Engineer: The target is a eukaryotic protein containing the N-terminal domain of ribosomal protein L23/L25. Which site are we looking at?

Analyst: A surface made of a strand, helices and neighboring loops. Outcomes here are predictions drawn from modeled target–binder complexes, and neither structures nor binding are measured.

Engineer: The target sequence is: MKKIEDNDTLVFIVDRRANKQTIKAAVQDLYRVKVAKVNTLNCPRNVKKAYVKLPPDYDTIDVANRIGII

The starting nanobody is: QVQLQESGGGLVQAGGSLRLSCAASGITIRDKIMAWYRQTPGKQRERIAIILPRGGADYVDSVKGRFTISRDDAKNTMYLQMNSLIPEDTAVYYCNLRPPLYIFGEEFWGRGTQVTVSS

Backbone model:
Amino acid sequence: MKKIEDNDTLVFIVDRRANKQTIKAAVQDLYRVKVAKVNTLNCPRNVKKAYVKLPPDYDTIDVANRIGII
Amino acid sequence: QVQLQESGGGLVQAGGSLRLSCAASGITIRDKIMAWYRQTPGKQRERIAIILPRGGADYVDSVKGRFTISRDDAKNTMYLQMNSLIPEDTAVYYCNLRPPLYIFGEEFWGRGTQVTVSS
Repeated sequence: MKKIEDNDTLVFIVDRRANKQTIKAAVQDLYRVKVAKVNTLNCPRNVKKAYVKLPPDYDTIDVANRIGII
Repeated sequence: QVQLQESGGGLVQAGGSLRLSCAASGITIRDKIMAWYRQTPGKQRERIAIILPRGGADYVDSVKGRFTISRDDAKNTMYLQMNSLIPEDTAVYYCNLRPPLYIFGEEFWGRGTQVTVSS
């Protein structure tokens, strides 16, 4: 699975019942980053992906490395 | 199977120090987010410190400057150094571990260790 998309977006796996607001709040709280936008995608086998766009002032690769997804 | 075992709790006088440990088995902590929570009777469990695999640590205001979270990936163990303890720090302390890829999903808890701070 790609974990970084479009140079500014982190990809997470989330609970299928989670909405965009709840995902945004959780990511900001857990990783201490600002979130610009959240999009979600329902995948097969009850998997939901969250595409979490960071503001342009972040180095997305650096953030992904610090939080341990790459 | 994953297990988290806390140790280092006990009774200490106000102003004293304790160091808590959380040893993980069945999973490596190297690329995991880890945290300390605490709970007093009748209250909700509170996250007081969090540490990222390669990032920094963060704390709630009530423990900032007094508590230090750390990790030793080679020993597969997380620590909480607790200095300048006050009676309000009395609680059961829990270790928490979660993979960073999953939000609201897979996460593991220890059984807890009692910390009691007497005045």

Numbering runs sequentially along each chain. How do they meet?

Analyst: The binder's CDR3 pairs backbones with the target's strand at Ile13 and reaches the helix running from Thr22 to Tyr31. CDR2 lies near the target's Asn65 to Ile70, and the binder's Arg47 and Asp58 form salt bridges with target Asp29 and Arg32.

Engineer: Would you expect D31N with P53S to loosen the binder's hold?

Analyst: No, the predicted hold is about the same. In CDR1, Asp31 only grazes target Gly68, and asparagine finds no stable partner. In CDR2, serine trades proline's packing on target Ile67 and Gly68 for hydrogen bonds to their backbone, perhaps an even exchange. The start remains the working design.

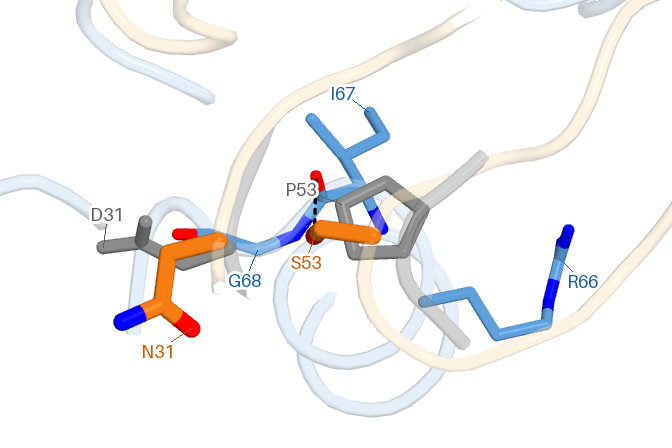
D31N and P53S near target Arg66, Ile67 and Gly68, with old side chains gray, new ones orange and target residues blue. Here and below, any dashes link polar atoms that lie close in one sampled model; the description keeps to bonds found in a majority of the models.

Engineer: Would I50T with R98Q be worth keeping?

Analyst: No, predicted binding declines sharply. Ile50 in CDR2 and Arg98 in CDR3 both rest against target Leu30, and the variant cannot be placed reliably. Shorter side chains may leave that leucine poorly covered, though either mutation could be responsible.

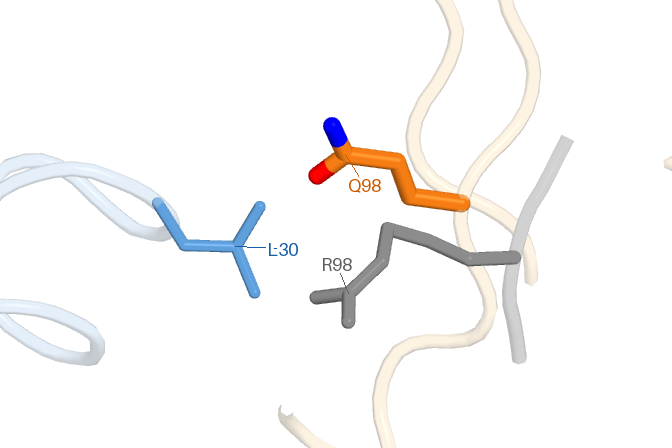
R98Q beside target Leu30.

Engineer: How do R54A and R98E look together?

Analyst: Very poor in the prediction, with no dependable binding arrangement. Alanine cannot supply the side-chain hydrogen bonds that CDR2's Arg54 makes to the target backbone at Asn65 and Ile70, while glutamate reverses the charge beside target Leu30. Their effects cannot be separated.

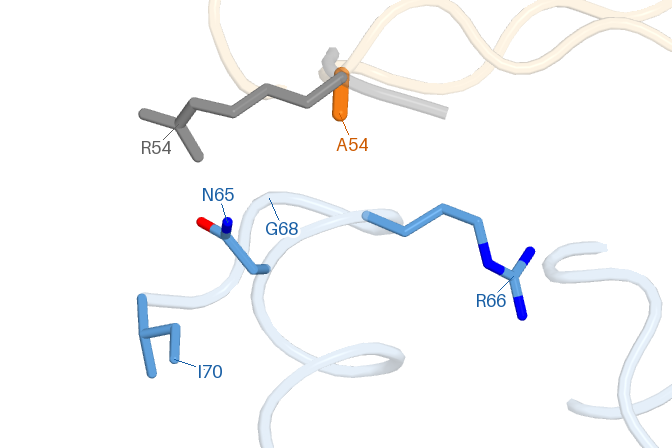
R54A near target Asn65, Arg66 and Ile70.

Engineer: Claim: the L52Q, P100F variant and the working design are predicted to bind about equally. True or false?

Analyst: False; the variant is predicted to bind far worse. CDR2's Leu52 lies against target Tyr31. CDR3's Pro100 hydrogen-bonds to that tyrosine through its backbone and nestles against target Ile67, Gly68 and Ile69. No trustworthy complex emerges, possibly because phenylalanine crowds this spot.

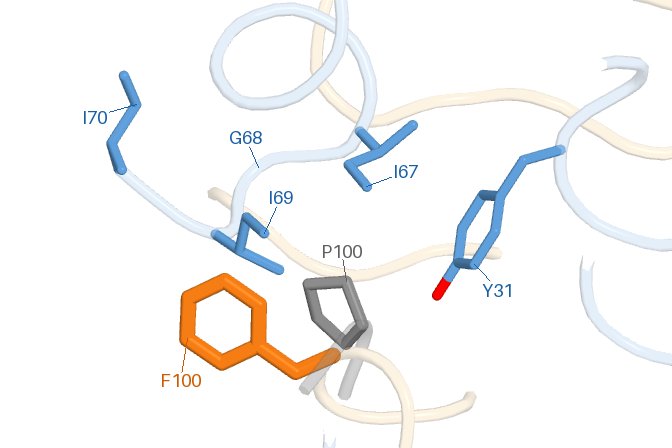
P100F, overlaid on the earlier pose, with target Tyr31 and Ile67 to Ile70.

Engineer: Do D31Y and F104Y make this a better binder?

Analyst: No, a much worse one by prediction. The binder's new Tyr31 has no lasting contact. In CDR3, Phe104 sits against target Ala18, Thr22, Ile23 and Ala26; tyrosine leaves the last two and touches Asp15, while other CDR3 packing is lost. The hydroxyl may suit this mostly nonpolar patch badly.

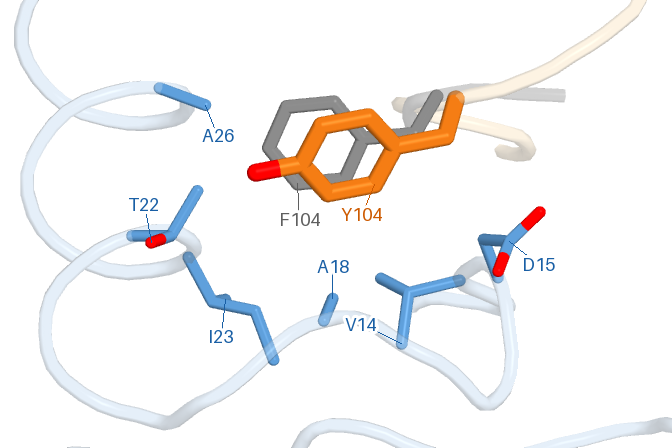
F104Y among target Asp15, Ala18, Thr22, Ile23 and Ala26.

Engineer: Is L101Q with Y102F predicted to bind less well than the working design?

Analyst: No, better binding is predicted. In CDR3, glutamine gives up leucine's packing on target Met1, Lys3 and Ile13 but keeps the backbone hydrogen bond to Ile13. Phenylalanine touches that isoleucine just as tyrosine does. These contacts don't explain the gain or assign credit. This becomes the working design.

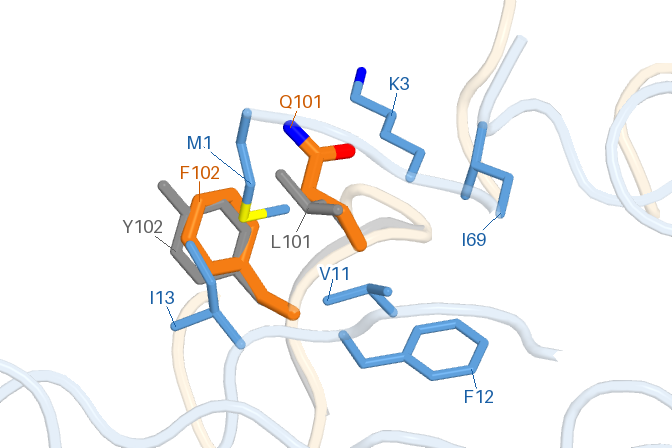
L101Q and Y102F near target Met1, Lys3 and Ile13.

Engineer: Would you expect Q101Y to loosen the hold?

Analyst: Yes, the predicted hold loosens. Tyrosine keeps the backbone bond and adds packing on target Met1, Lys3, Phe12, Ile13 and Ile69. Touching more of the target evidently need not help, and the contacts leave the cause open.

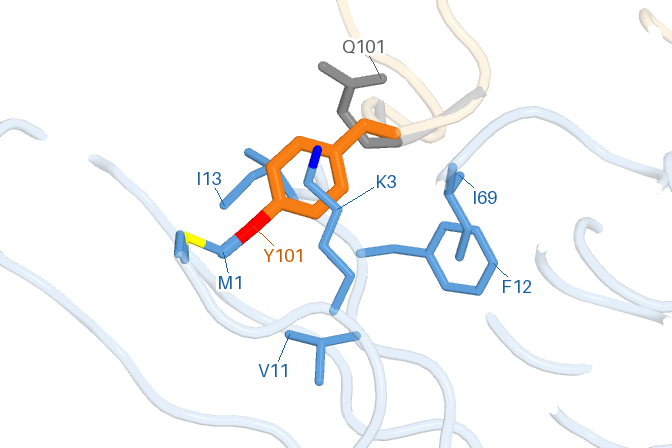
Q101Y among target Met1, Lys3, Phe12, Ile13 and Ile69.

Engineer: Would L52Y be worth adopting?

Analyst: Not especially; predicted binding barely changes. Leu52 only brushes the target in this design, whereas tyrosine hydrogen-bonds to the backbone of target Leu30 and leans on Tyr31 and Ile67. The binder's Arg54 and Gly55 lose backbone bonds to target Arg66, which may offset that. Leucine stays.

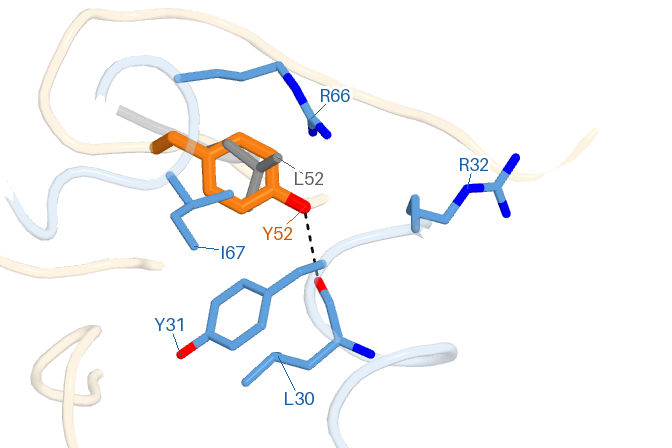
L52Y beside target Leu30, Tyr31, Arg66 and Ile67.

Engineer: How does Q101T look?

Analyst: Poor; predicted binding deteriorates greatly. Threonine retains the backbone bond to target Ile13 and adds contact with Lys3 and Ile69, so no lost contact explains it. Since both tyrosine and threonine fall short, glutamine's slender, flexible, polar side chain may simply fit better.

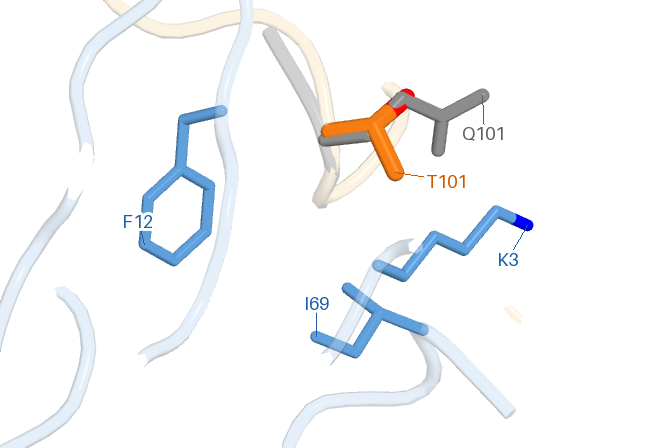
Q101T near target Lys3, Phe12 and Ile69.

Engineer: Claim: R98Y with I103N leaves predicted binding about equal. True or false?

Analyst: False; predicted binding is far worse, and the complex becomes uncertain. Tyrosine replaces the arginine resting on target Leu30. CDR3's Ile103 fits against target Phe12, Val14 and Tyr31, with backbone bonds to Ile13 and Asp15. Burying polar asparagine there is plausibly costly, but it isn't tested alone.

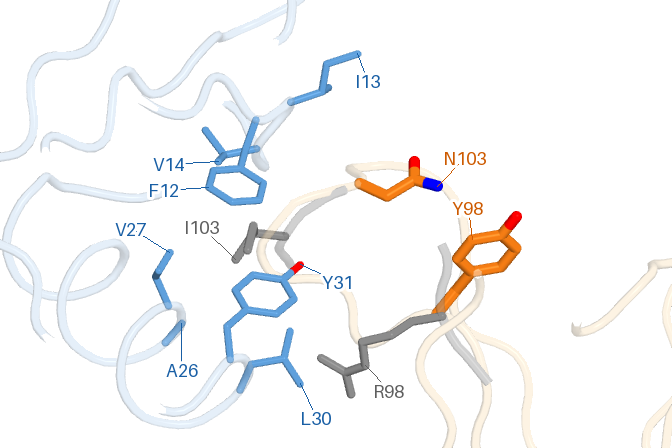
I103N and R98Y, overlaid on the earlier pose, with target Phe12, Val14, Leu30 and Tyr31.

Engineer: Does I33V make this a better binder?

Analyst: Yes, it is predicted to. This CDR1 position contacts target Tyr31 with either side chain, and the binder's Leu52 now settles against that ring too. Removing one carbon may let the neighbors fit more closely. The working design takes Val33.

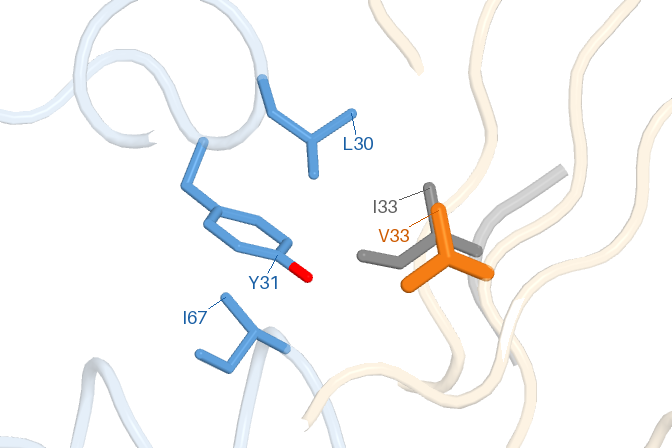
I33V beside target Leu30, Tyr31 and Ile67.

Engineer: Would P100Y with Q101I be expected to bind less well?

Analyst: Yes, it is predicted to bind much less well. The binder shifts, and Tyr100 keeps none of proline's contacts. Ile101 leaves glutamine's backbone pairing for target Phe12, Leu30 and Tyr31, while the binder's Ile103 loses its backbone bonds to the target. The new nonpolar contacts apparently cannot replace the strand pairing.

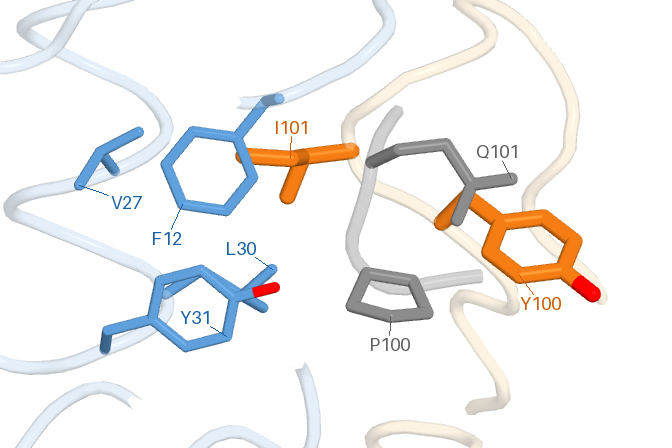
P100Y and Q101I, with the earlier binder overlaid on the new pose, near target Phe12, Val27, Leu30 and Tyr31.

Engineer: Would you expect R54M with G55P to loosen the hold?

Analyst: Yes, substantially, according to the prediction. Methionine still lies against target Asn65 and Arg66, but all of arginine's hydrogen bonds disappear. Proline, lacking a backbone NH, also loses glycine's bond to target Arg66 and may distort CDR2. Either could contribute.

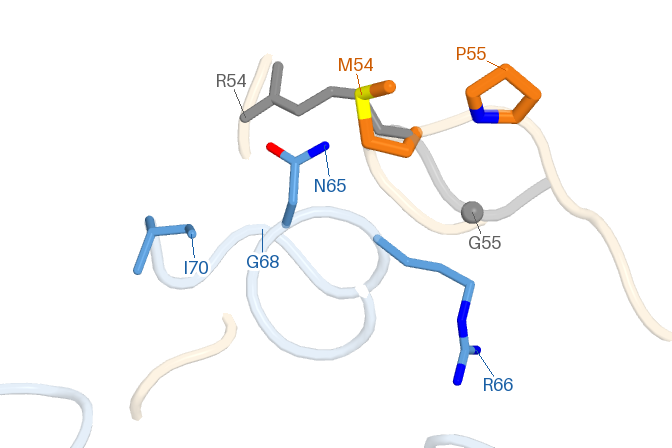
R54M and G55P near target Asn65, Arg66 and Ile70.

Engineer: Would V33T with F104G be worth keeping?

Analyst: No, predicted binding drops steeply. Threonine only skims target Tyr31, where valine sits firmly. Glycine abandons the patch from target Ala18 to Ala26, and the binder's Pro100 loses its hold on target Tyr31 and Ile67. Reduced nonpolar burial is a likely cause.

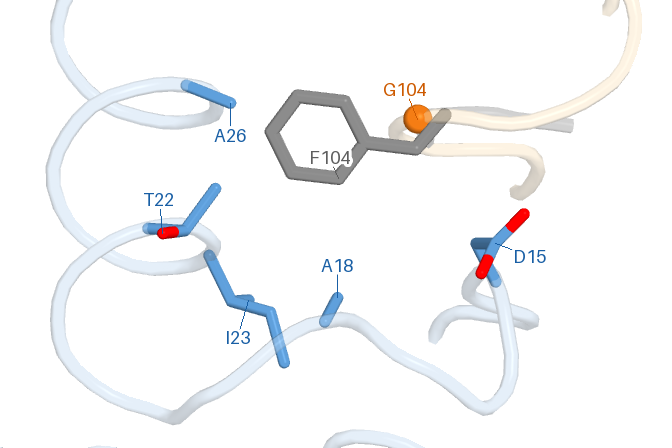
F104G near target Ala18, Thr22, Ile23 and Ala26.

Engineer: How does P100F look on its own?

Analyst: Very poor; predicted binding collapses, with no reliable placement. Proline's fit between target Tyr31 and the stretch from Ile67 to Ile69 is therefore vulnerable to this mutation alone. With both aromatic replacements faring badly, compactness or proline's backbone rigidity probably matters.

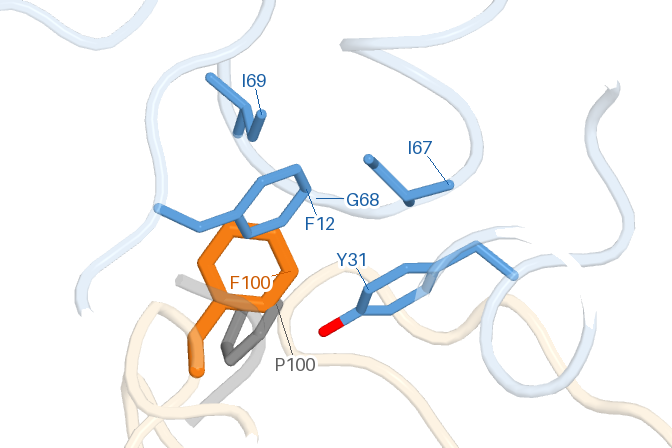
P100F among target Phe12, Tyr31, Ile67, Gly68 and Ile69.

Engineer: Claim: the T28S variant and the working design are predicted to bind about equally. True or false?

Analyst: True, the predictions are about equal. Neither side chain at this CDR1 position stays in touch with the target. CDR2's backbone bonds to target Arg66 vanish without evident cost, suggesting they are dispensable. Thr28 stays.

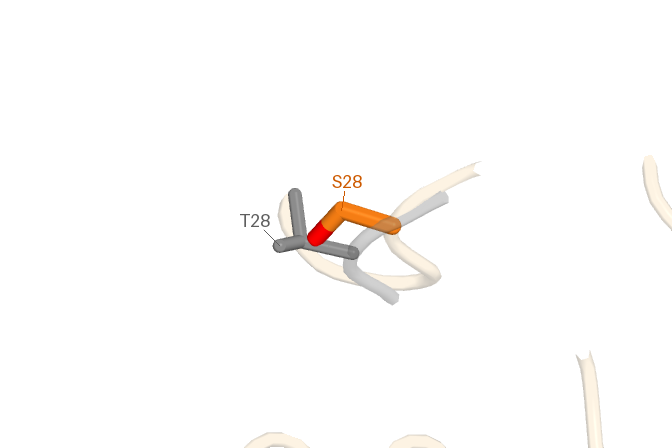
T28S, with no target residue close enough to draw.

Engineer: Do G56S and P99D make this a better binder?

Analyst: Yes, predicted binding improves. In CDR2, serine reaches target Arg66, which glycine does not. CDR3's position 99 has no consistent contact before or after, but Gln101 now touches target Met1 and hydrogen-bonds to Lys3 and the Val11 backbone. Arg54 loses backbone-directed bonds to target Asn65 and Arg66, and Leu52 leaves target Ile67. Aspartate may let CDR3 readjust, though neither mutation is isolated. Both join the working design.

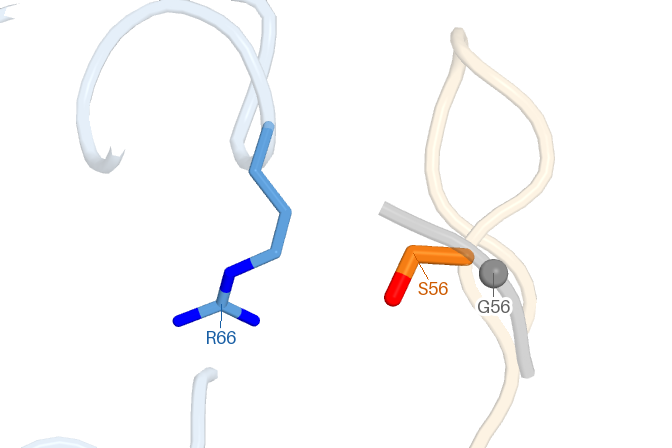
G56S beside target Arg66.

Engineer: Is I103V with F104I predicted to bind less well than the working design?

Analyst: No, comparable binding is predicted. Valine keeps target Phe12, Val27 and the Ile13 backbone bond, exchanging Val14 for Ala26. Isoleucine covers phenylalanine's patch plus target Val14 and gains a backbone bond to Asp15, while Gln101 loses its bond to target Lys3. Nonpolar character seems more important here than a ring. The pair is not carried forward.

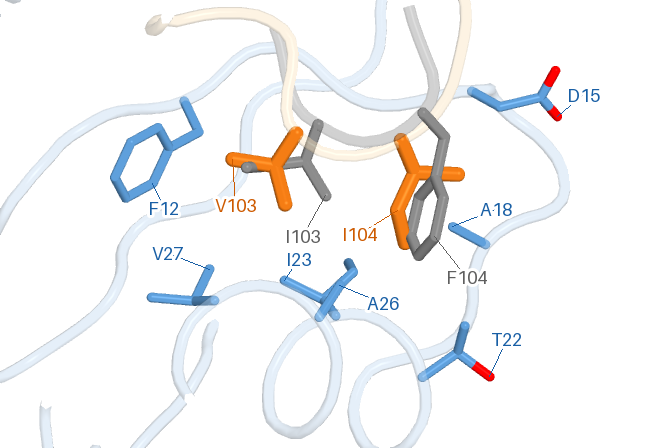
I103V and F104I near target Phe12, Ala18, Ile23, Ala26 and Val27.

Engineer: Would you expect V33I with R54V to loosen the hold?

Analyst: Yes, the predicted hold is far looser. Ile33 meets target Leu30 and Tyr31 more fully than valine now does, and Val54 touches target Arg66 in place of arginine's contact with Asn65. The binder's Arg47 leaves target Leu30, and Pro100 trades target Ile67 for Ile69 and a bond to Tyr31. Undoing an earlier gain may contribute, but these contacts don't explain so large a fall.

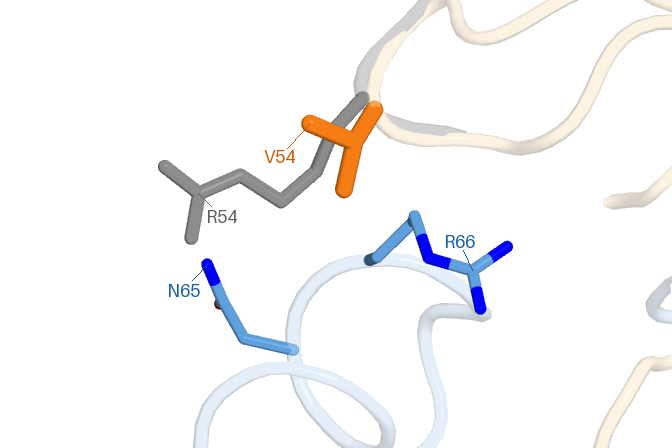
R54V near target Asn65 and Arg66.

Engineer: Which design comes out best overall?

Analyst: The one carrying I33V, G56S, P99D, L101Q and Y102F. It is predicted to bind far better than the start, with a confidently modeled interface.

Its sequence is: QVQLQESGGGLVQAGGSLRLSCAASGITIRDKVMAWYRQTPGKQRERIAIILPRGSADYVDSVKGRFTISRDDAKNTMYLQMNSLIPEDTAVYYCNLRDPQFIFGEEFWGRGTQVTVSS

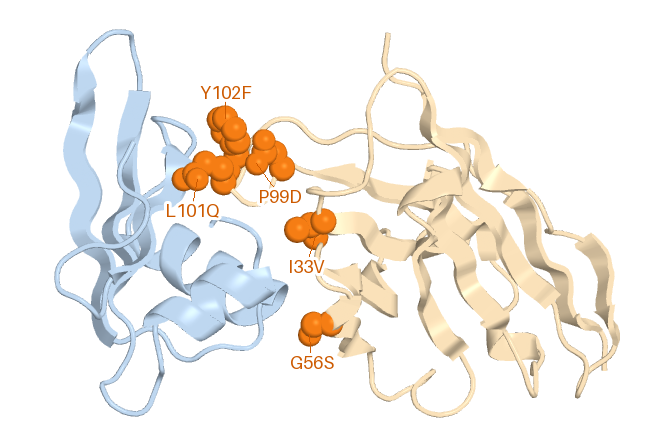
The final complex, with the target pale blue, the binder pale orange and side chains that differ from the start as orange spheres.

Engineer: What does this target want from a binder?

Analyst: The predictions favor a CDR3 paired with the backbone of target Ile13. That loop does best with compact Pro100 by target Ile67, flexible, polar Gln101 by Lys3 and Val11, and Phe102 on Ile13. Positions 103 and 104 suit nonpolar side chains, covering target Phe12, Val14 and Val27 and the patch from Ala18 to Ala26.

Around that core, they favor small, nonpolar Val33, Ile50 and Arg98 on target Leu30, Arg54 by target Asn65, and Ser56 together with Asp99. The salt bridges from Arg47 and Asp58 persist, though untested.

They disfavor aromatics at binder position 100, and tyrosine or threonine at 101. Polar replacements at 103 or 104, glycine at 104, and replacing Arg54 or Arg98 also look risky, though that evidence comes only from paired mutations.